# Side-chain changes in a minibinder for an exonuclease domain-containing protein

A tryptophan, with a broad ring that can both pack and donate a hydrogen bond, is the most distinctive residue of the site considered here. It belongs to an exonuclease domain-containing protein from flowering plants (Mesangiospermae), and the sequence shown may be a single domain of that protein.

Target sequence: MDRLSNAFSLLDIDVDDHHPPPASSSASKPSGKSKINGKGSTELKPALLSENYKLPLVWIDLEMTGLNIETDRILEIACIITDGYLTKSLEGPDLVIHQSKECLDRMGEWCQNHHAASGLTKKVLQSTISEREAEKQVIEFVKRHVGTYTPHLAGNSVYMDFIFLKKYMPDLASLFSHVVVDVSSVRALCIRWYPRDQKKAPAKEKKHRAMDDIRESISELKYFKETIFKAKSKK

Starting minibinder, 78 residues long: GDEDEYLDLEAIRDALRDELAEAREFFAYELSTAIPAGASGREARAMQQAHQRVLQRMQDDINDVIARMAAVQRRMNQ

Structure prediction before any mutation:
Amino acid sequence: MDRLSNAFSLLDIDVDDHHPPPASSSASKPSGKSKINGKGSTELKPALLSENYKLPLVWIDLEMTGLNIETDRILEIACIITDGYLTKSLEGPDLVIHQSKECLDRMGEWCQNHHAASGLTKKVLQSTISEREAEKQVIEFVKRHVGTYTPHLAGNSVYMDFIFLKKYMPDLASLFSHVVVDVSSVRALCIRWYPRDQKKAPAKEKKHRAMDDIRESISELKYFKETIFKAKSKK
Amino acid sequence: GDEDEYLDLEAIRDALRDELAEAREFFAYELSTAIPAGASGREARAMQQAHQRVLQRMQDDINDVIARMAAVQRRMNQ
């Protein structure tokens, strides 16, 4: 059995995934301006263009009570959409989902401390948003902007998020391809093939906010795309 | 050359140290969720032992990189 996925993908030649530290998973954040994505010279009518993201990536970060799919629950979902070339982005919902105090009290000590320190525990108890309502809001956002394309789920160590989505938000999960775009996997390859270039990736501010974490993941993938994948490709 | 090899190994060492730190956090988190989910004391101990074996292998890989860096440094000092 394997519960140790992300940290072991470098050493784990013969094992499965048990990916991420769920606590602070997704890095986020595009560089630059706060708006769509700062590539705006050709976006004179951004509302029309933003509804048709080509080869779209749907970036999701979940906060959870733990990693046990049978007993743990989703506490927060944040979402951003980008095109496949990472030239534009649109921030979507960031929703805190209500769970009972009994549910939160069952969390292990590490989770209780982490979520209390971030203020998430209090927000979860105060929230009036159900899992189903959060699911519907994210589905509406995604469908509005991907048109007829089938998006890929993207994120940092996003495999565990997908498992939780398949169980607790199955209608949302059904929108995605079975192939995910996991920035932590790309980073692992960059460490092996281009360690000095990987070391120069933009520093993450670690603001501990779900949207900011997604923005930092997008910025990191964009760095890899523009610095490592593209810089020599003429053949 | 030898200087480029050293710099590459140094970056790999630093990345592997970061991954070891992340693994320690993930294992602490995983163990903390297993006990409330009903893992027995024997099951929790087995999990901890499996975690420790993996952490040791990761440390061994880091130590190997450090040894390679030392060998490269010796070549440069000749």
């Amino acid at each position: 059995m394997d519960r140790l996925s992300n940290a072991f993908s470098l050493l784990d030649i013969d094992v499965d995934d048990h990916h991420p530290p769920p606590a602070s998973s997704s890095a986020s954040k595009p560089s630059g301006k706060s708006k769509i994505n700062g590539k705006g010279s050709t976006e004179l009518k951004p509302a029309l263009l933003s509804e048709n993201y080509k080869l779209p990536l749907v970036w999701i970060d979940l906060e959870m009570t733990g990693l046990n799919i049978e007993t743990d629950r989703i506490l927060e979902i944040a979402c951003i959409i980008t095109d496949g070339y990472l030239t534009k982005s649109l921030e979507g919902p960031d929703l805190v989902i209500h769970q009972s105090k009994e549910c939160l009290d069952r969390m292990g000590e590490w989770c209780q401390n982490h979520h209390a320190a971030s203020g998430l525990t209090k927000k979860v108890l105060q929230s009036t948003i159900s899992e189903r309502e959060a699911e519907k809001q994210v589905i509406e956002f995604v469908k509005r902007h991907v048109g007829t394309y089938t998006p890929h789920l993207a994120g940092n160590s996003v495999y565990m998020d997908f498992i939780f989505l398949k169980k607790y938000m199955p209608d949302l999960a059904s929108l995605f391809s079975h192939v995910v775009v996991d920035v932590s996997s790309v980073r692992a390859l960059c460490i092996r093939w281009y360690p000095r270039d990987q070391k120069k990736a933009p520093a993450k501010e670690k603001k501990h906010r779900a949207m900011d974490d997604i923005r930092e993941s997008i910025s990191e993938l964009k760095y890899f795309k523009e610095t490592i994948f593209k810089a020599k490709s003429k053949k | 050359g030898d200087e480029d090899e050293y710099l590459d190994l140094e970056a790999i060492r630093d990345a592997l140290r970061d991954e070891l730190a992340e693994a320690r956090e993930f294992f602490a988190y995983e163990l903390s969720t297993a006990i409330p989910a009903g893992a027995s004391g024997r099951e929790a101990r087995a999990m901890q032992q499996a975690h420790q074996r993996v952490l040791q292998r990761m440390q061994d890989d880091i130590n190997d990189v450090i040894a390679r860096m030392a060998a490269v440094q010796r070549r440069m000092n000749q």

All structures and binding effects described here are computed predictions, not laboratory measurements. Each mutant is made from the running best and compared with it, and every change lies in the binder's first helix.

## Aspartate 8 to isoleucine

What happens when binder aspartate 8 becomes isoleucine? The mutant is a poorer predicted binder, so the start remains the running best. A charged side chain gives way to a hydrophobic one, but neither design is placed reliably on the target, and contacts cannot explain the result.

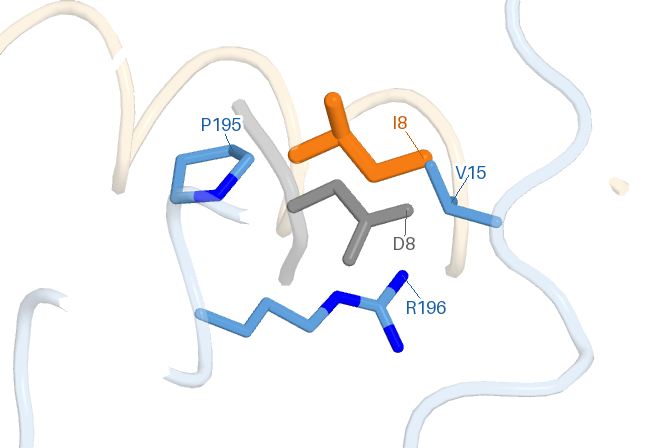
Aspartate 8 to isoleucine, with the old side chain gray, the new one orange and target Val15, Pro195 and Arg196 blue. Throughout, dashed lines are the polar contacts of just the one model drawn; some don't hold up in repeat predictions, and the text doesn't count them.

## Aspartate 8 to serine

How does a small polar serine fare in place of binder Asp8? Computed binding is about the same, and aspartate stays. Again, the binder's placement is too uncertain for a structural reading.

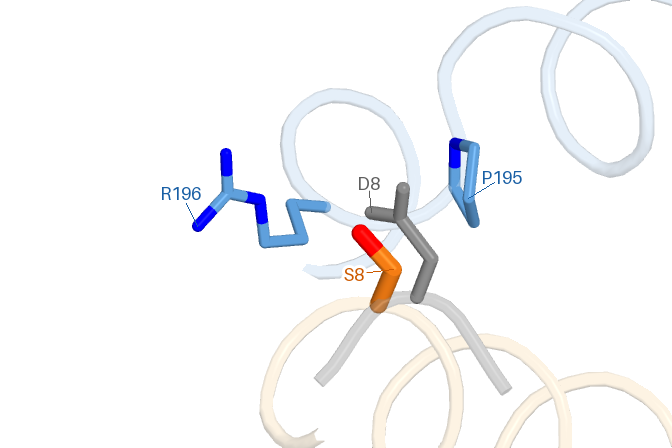
Aspartate 8 to serine, with target Pro195 and Arg196.

## Isoleucine 12 to leucine

What follows from changing binder isoleucine 12 to its isomer, leucine? Computed binding goes up sharply, and this mutant becomes the running best. The binder now has a defined position, with Leu12 resting against target Ile191 and Pro195. Leucine branches farther from the backbone and generally suits helices better, so it may both steady the helix and fit this hydrophobic patch.

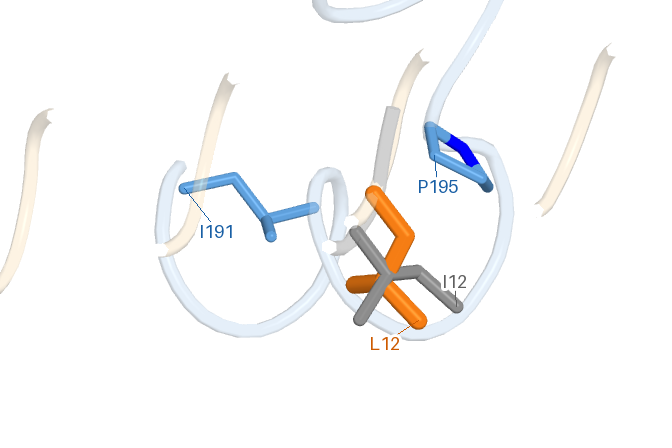
Isoleucine 12 to leucine, with target Ile191 and Pro195.

## Aspartate 4 to glutamate

What does lengthening binder aspartate 4 to glutamate do? The predicted effect is roughly neutral, and the change is not kept. Both acids form a salt bridge with target Arg196, whose flexible side chain can probably accommodate either length.

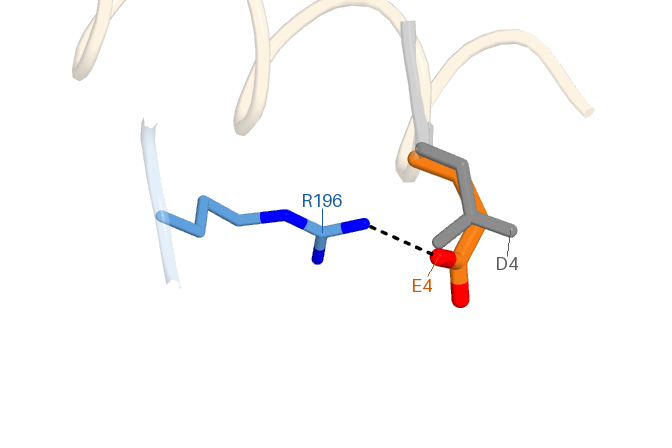
Aspartate 4 to glutamate, with target Arg196 and the old binder superimposed on the new pose.

## Glutamate 19 to tyrosine

How does the design respond to changing binder glutamate 19 to tyrosine? The mutant is inferior by the score, so Glu19 stays. Glutamate lies against target Ile191 and forms a salt bridge with target Arg192. Tyrosine touches target Ile191 and Leu10, but the salt bridge is gone and the binder sits differently. Losing the charge pair may be the cost, though the altered pose makes that hard to isolate.

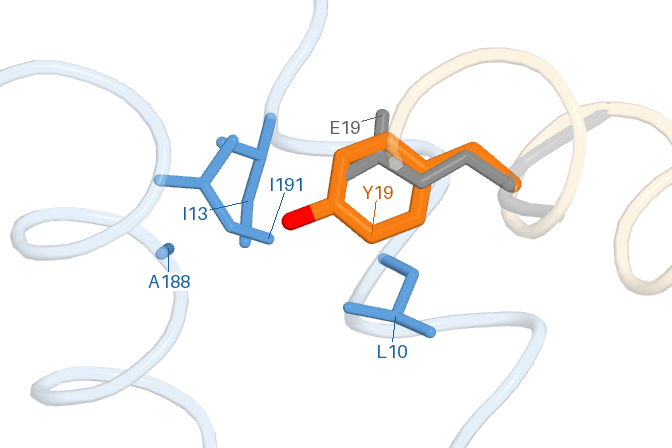
Glutamate 19 to tyrosine, with target Leu10, Ile13, Ala188 and Ile191 and the old binder overlaid on the new pose.

## Proline 36 to alanine

What comes of changing binder proline 36 to alanine? The mutant is a far better predicted binder and becomes the running best, carrying Leu12 with it.

Either residue only grazes target Arg106, Met107 and Gly108, so the contact differences lie elsewhere. Binder Glu25 gains a hydrogen bond to target Trp110, and binder Ser32 gains hydrogen bonds to the backbone of target Glu109 and Trp110. Meanwhile, binder Thr33 and Ala37 lose their packing against target Gly66 and Asn68, respectively. Proline lacks the backbone NH used in helical hydrogen bonding, so alanine plausibly lets this stretch settle into a more suitable shape.

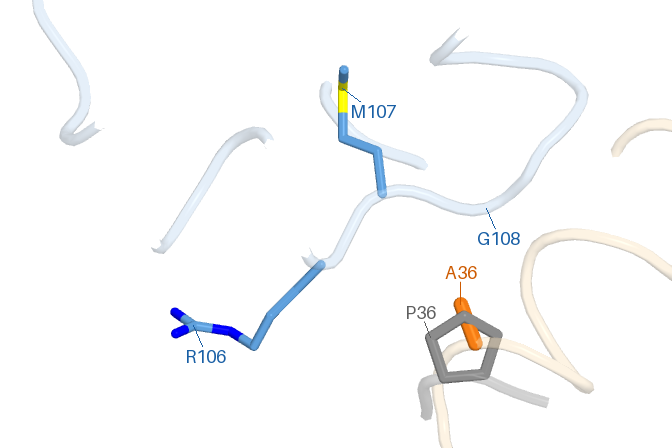
Proline 36 to alanine, with target Arg106, Met107 and Gly108.

## Glutamate 30 to serine

What is the effect of shortening binder glutamate 30 to serine? Predicted binding holds about level, and Glu30 is retained. Glutamate leans on target Leu67, which serine scarcely reaches, suggesting that this particular contact contributes little.

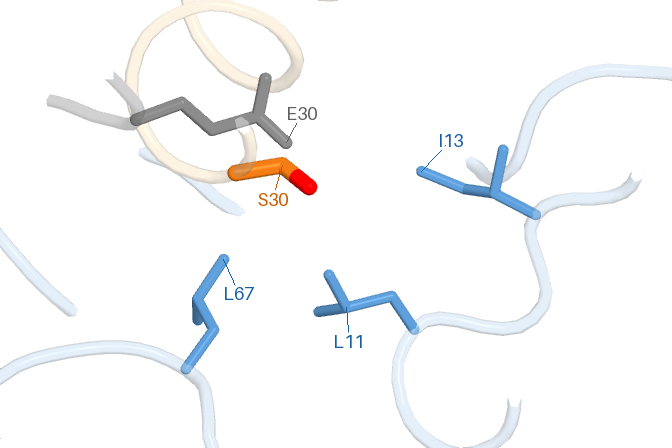
Glutamate 30 to serine, with target Leu11, Ile13 and Leu67.

## Glutamate 25 to aspartate

How does aspartate compare with binder Glu25? The two are about equal by the score, leaving the running best as it is. The shorter acid keeps the hydrogen bond to target Trp110 and also packs against it. Either length appears able to serve the tryptophan.

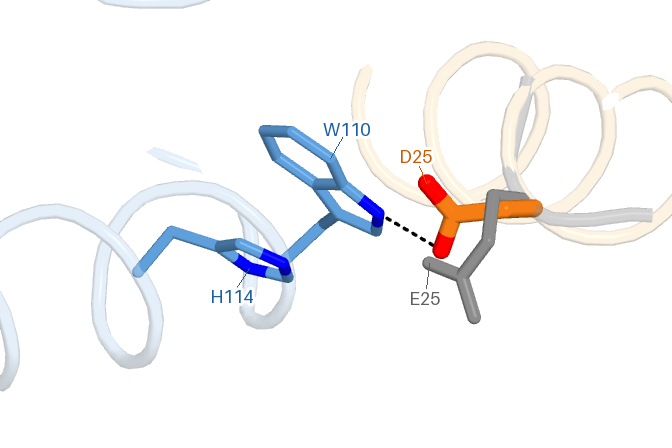
Glutamate 25 to aspartate, with target Trp110 and His114.

## Threonine 33 to isoleucine

What if binder threonine 33 becomes isoleucine? The predicted effect is strongly negative, and Thr33 stays. Threonine hydrogen-bonds to the backbone of target Leu67 and nestles against the target loop at Leu67 and Asn68. Isoleucine is similarly branched but has no hydroxyl, and it makes no lasting contact with the target.

The binder also shifts, losing the packing of its Glu19 against target Ile191, the hydrogen bond from its Glu25 to target Trp110, and the packing of its Phe26 against target Leu67. Threonine therefore seems to help hold the whole helix in register.

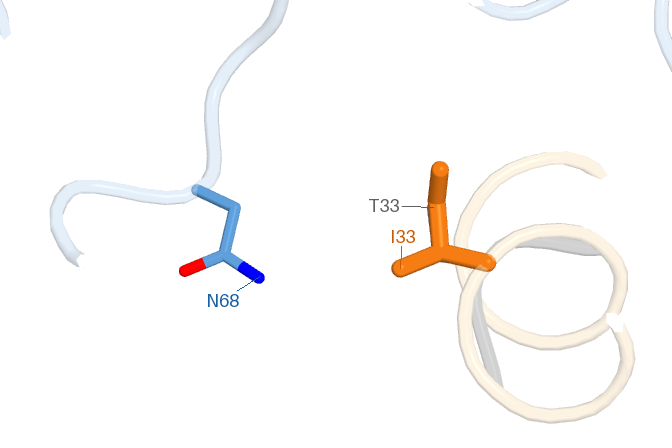
Threonine 33 to isoleucine, with target Asn68 and the old binder superimposed on the new pose.

## Alanine 11 to leucine

What does enlarging binder alanine 11 to leucine do? Computed binding goes down steeply, so alanine is kept. Ala11 sits against target Pro195 and Arg196, and leucine additionally reaches target Lys199. Binder Asp4 gains packing and a backbone hydrogen bond with target Arg196. However, binder Leu12 loses contact with target Pro195, and binder Asp14 loses its salt bridge to target Lys199. The added bulk apparently displaces interactions worth more than those it brings.

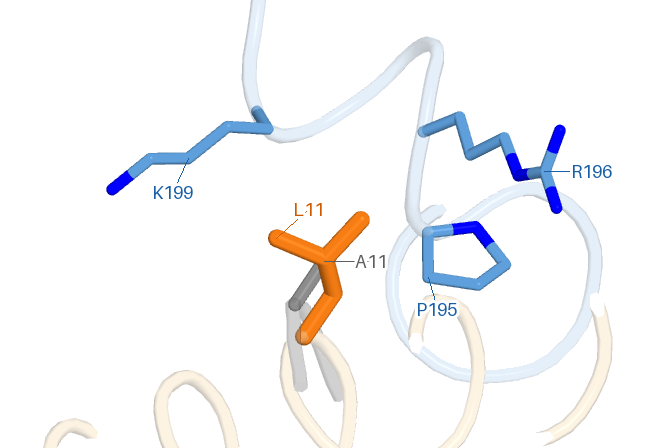
Alanine 11 to leucine, with target Pro195, Arg196 and Lys199.

## Alanine 15 to glutamine

How does changing binder alanine 15 to glutamine turn out? It is expected to hurt binding and is not carried forward. Alanine touches target Ile191. Glutamine keeps that contact and extends to target Gln198 and Lys199, while binder Thr33 regains packing against target Gly66. These gains do not explain the decline, though confining a long polar side chain may carry a cost.

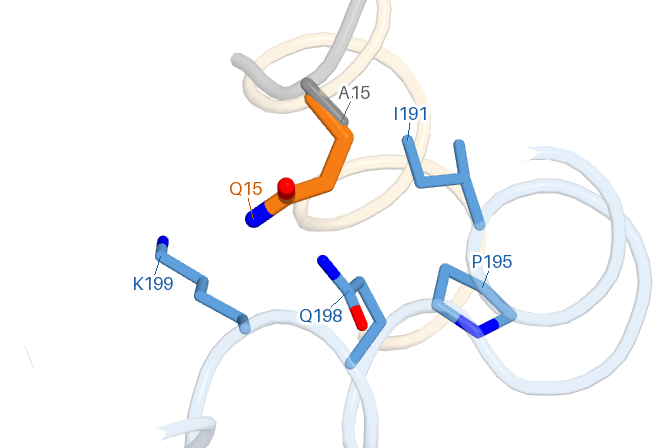
Alanine 15 to glutamine, with target Ile191, Pro195, Gln198 and Lys199.

## Glutamate 25 to isoleucine

What results from changing binder glutamate 25 to isoleucine? This mutant is a much poorer predicted binder, and Glu25 remains. Isoleucine lies against target Trp110, but its side chain cannot make glutamate's hydrogen bond, and binder Ser32 loses its packing against the same tryptophan. Since aspartate keeps the bond and is tolerated, a hydrogen-bond acceptor seems to be what matters here.

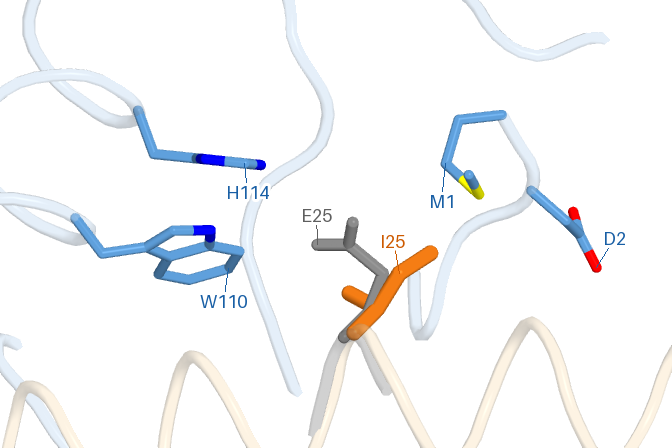
Glutamate 25 to isoleucine, with target Met1, Asp2, Trp110 and His114.

## Aspartate 4 to glutamate, alongside Ala36

How does binder aspartate 4 to glutamate fare now that the binder carries Ala36? Computed binding is again essentially unchanged, and Asp4 stays. Either acid pairs with target Arg196, consistent with charge mattering more than reach.

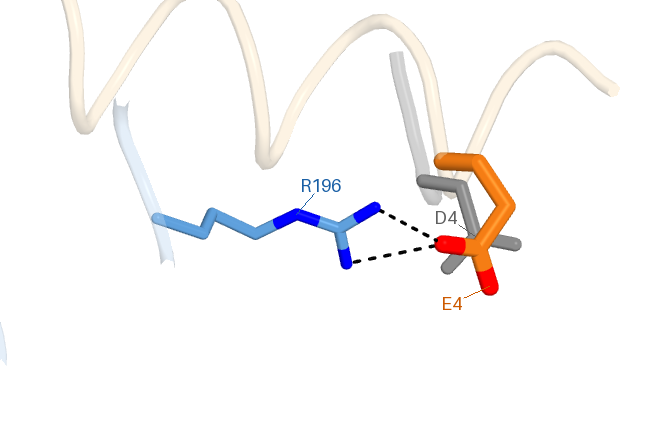
Aspartate 4 to glutamate, with target Arg196.

## Leucine 12 to isoleucine

What happens on returning binder leucine 12 to isoleucine in this background? The predicted effect is negative, so Leu12 is retained. Leucine contacts target Ile191 and Pro195, whereas isoleucine keeps only the proline. The binder moves, bringing its Asp8 against target Pro195 and its Ala11 against target Lys199, apparently without making up the loss. Both comparisons at this position suggest that leucine's shape spans the patch better.

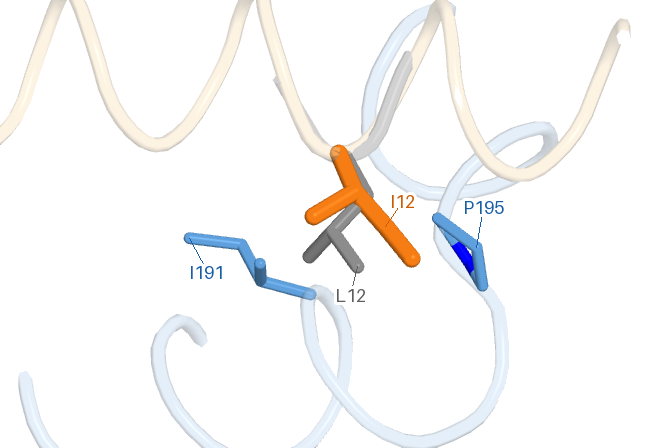
Leucine 12 to isoleucine, with target Ile191 and Pro195.

## Alanine 15 to glycine

What is the effect of changing binder alanine 15 to glycine? The mutant is superior by the score and becomes the running best. Alanine's methyl group rests on target Ile191, while glycine only brushes target Ile191 and Gln198, so contacts alone do not account for the gain. Glycine usually destabilizes helices, yet here it ranks above alanine, which ranks above glutamine. That order suggests tight space, where less bulk may let the helix seat more comfortably.

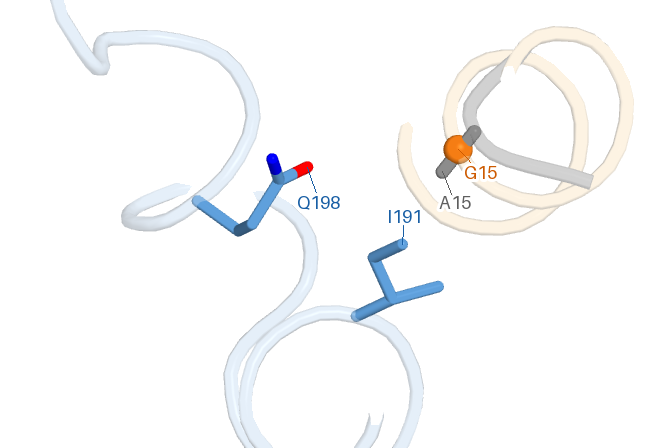
Alanine 15 to glycine, with target Ile191 and Gln198.

## Leu12, Gly15 and Ala36 together

The overall best design combines isoleucine 12 to leucine, proline 36 to alanine and alanine 15 to glycine. It is a far better predicted binder than the start, and its interface is modelled with confidence.

Final sequence: GDEDEYLDLEALRDGLRDELAEAREFFAYELSTAIAAGASGREARAMQQAHQRVLQRMQDDINDVIARMAAVQRRMNQ

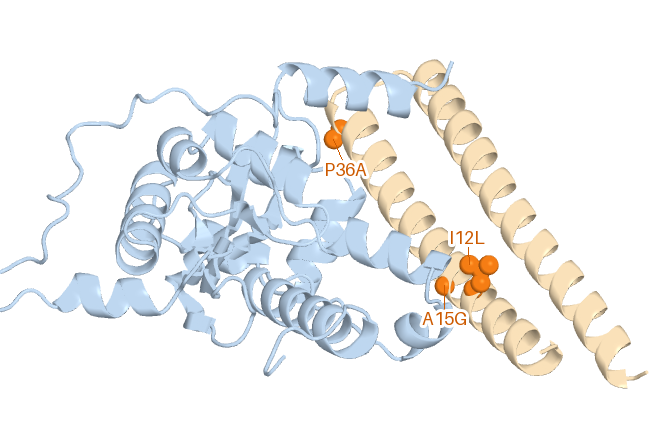
The whole final complex, with the target pale blue, the binder pale orange and the side chains that differ from the start as orange spheres.

## What this target wants from a binder

Around target Ile191 and Pro195, the predictions favor a close-fitting binder helix with leucine at 12, a small alanine at 11 and glycine at 15. Acids surround this patch: binder Asp4 and Asp8 pair with target Arg196, binder Asp14 with target Lys199, and binder Glu19 with target Arg192. Either acid serves at binder position 4.

Farther along, the predictions favor hydrogen-bonding side chains. Binder position 25 calls for an acceptor, such as either acid, facing target Trp110, and in the final design its glutamate also bonds to target His114. Binder Ser32 and Thr33 bond to the target backbone, while binder Phe26 and Tyr29, neither of them varied, cover target Leu67. Alanine is preferred to proline at binder position 36, and position 30 tolerates serine.

The changes the predictions disfavor in the binder are added bulk at 11 or 15, isoleucine at 12, tyrosine at 19, and isoleucine in place of the polar side chain at 8 or, especially, at 25 or 33.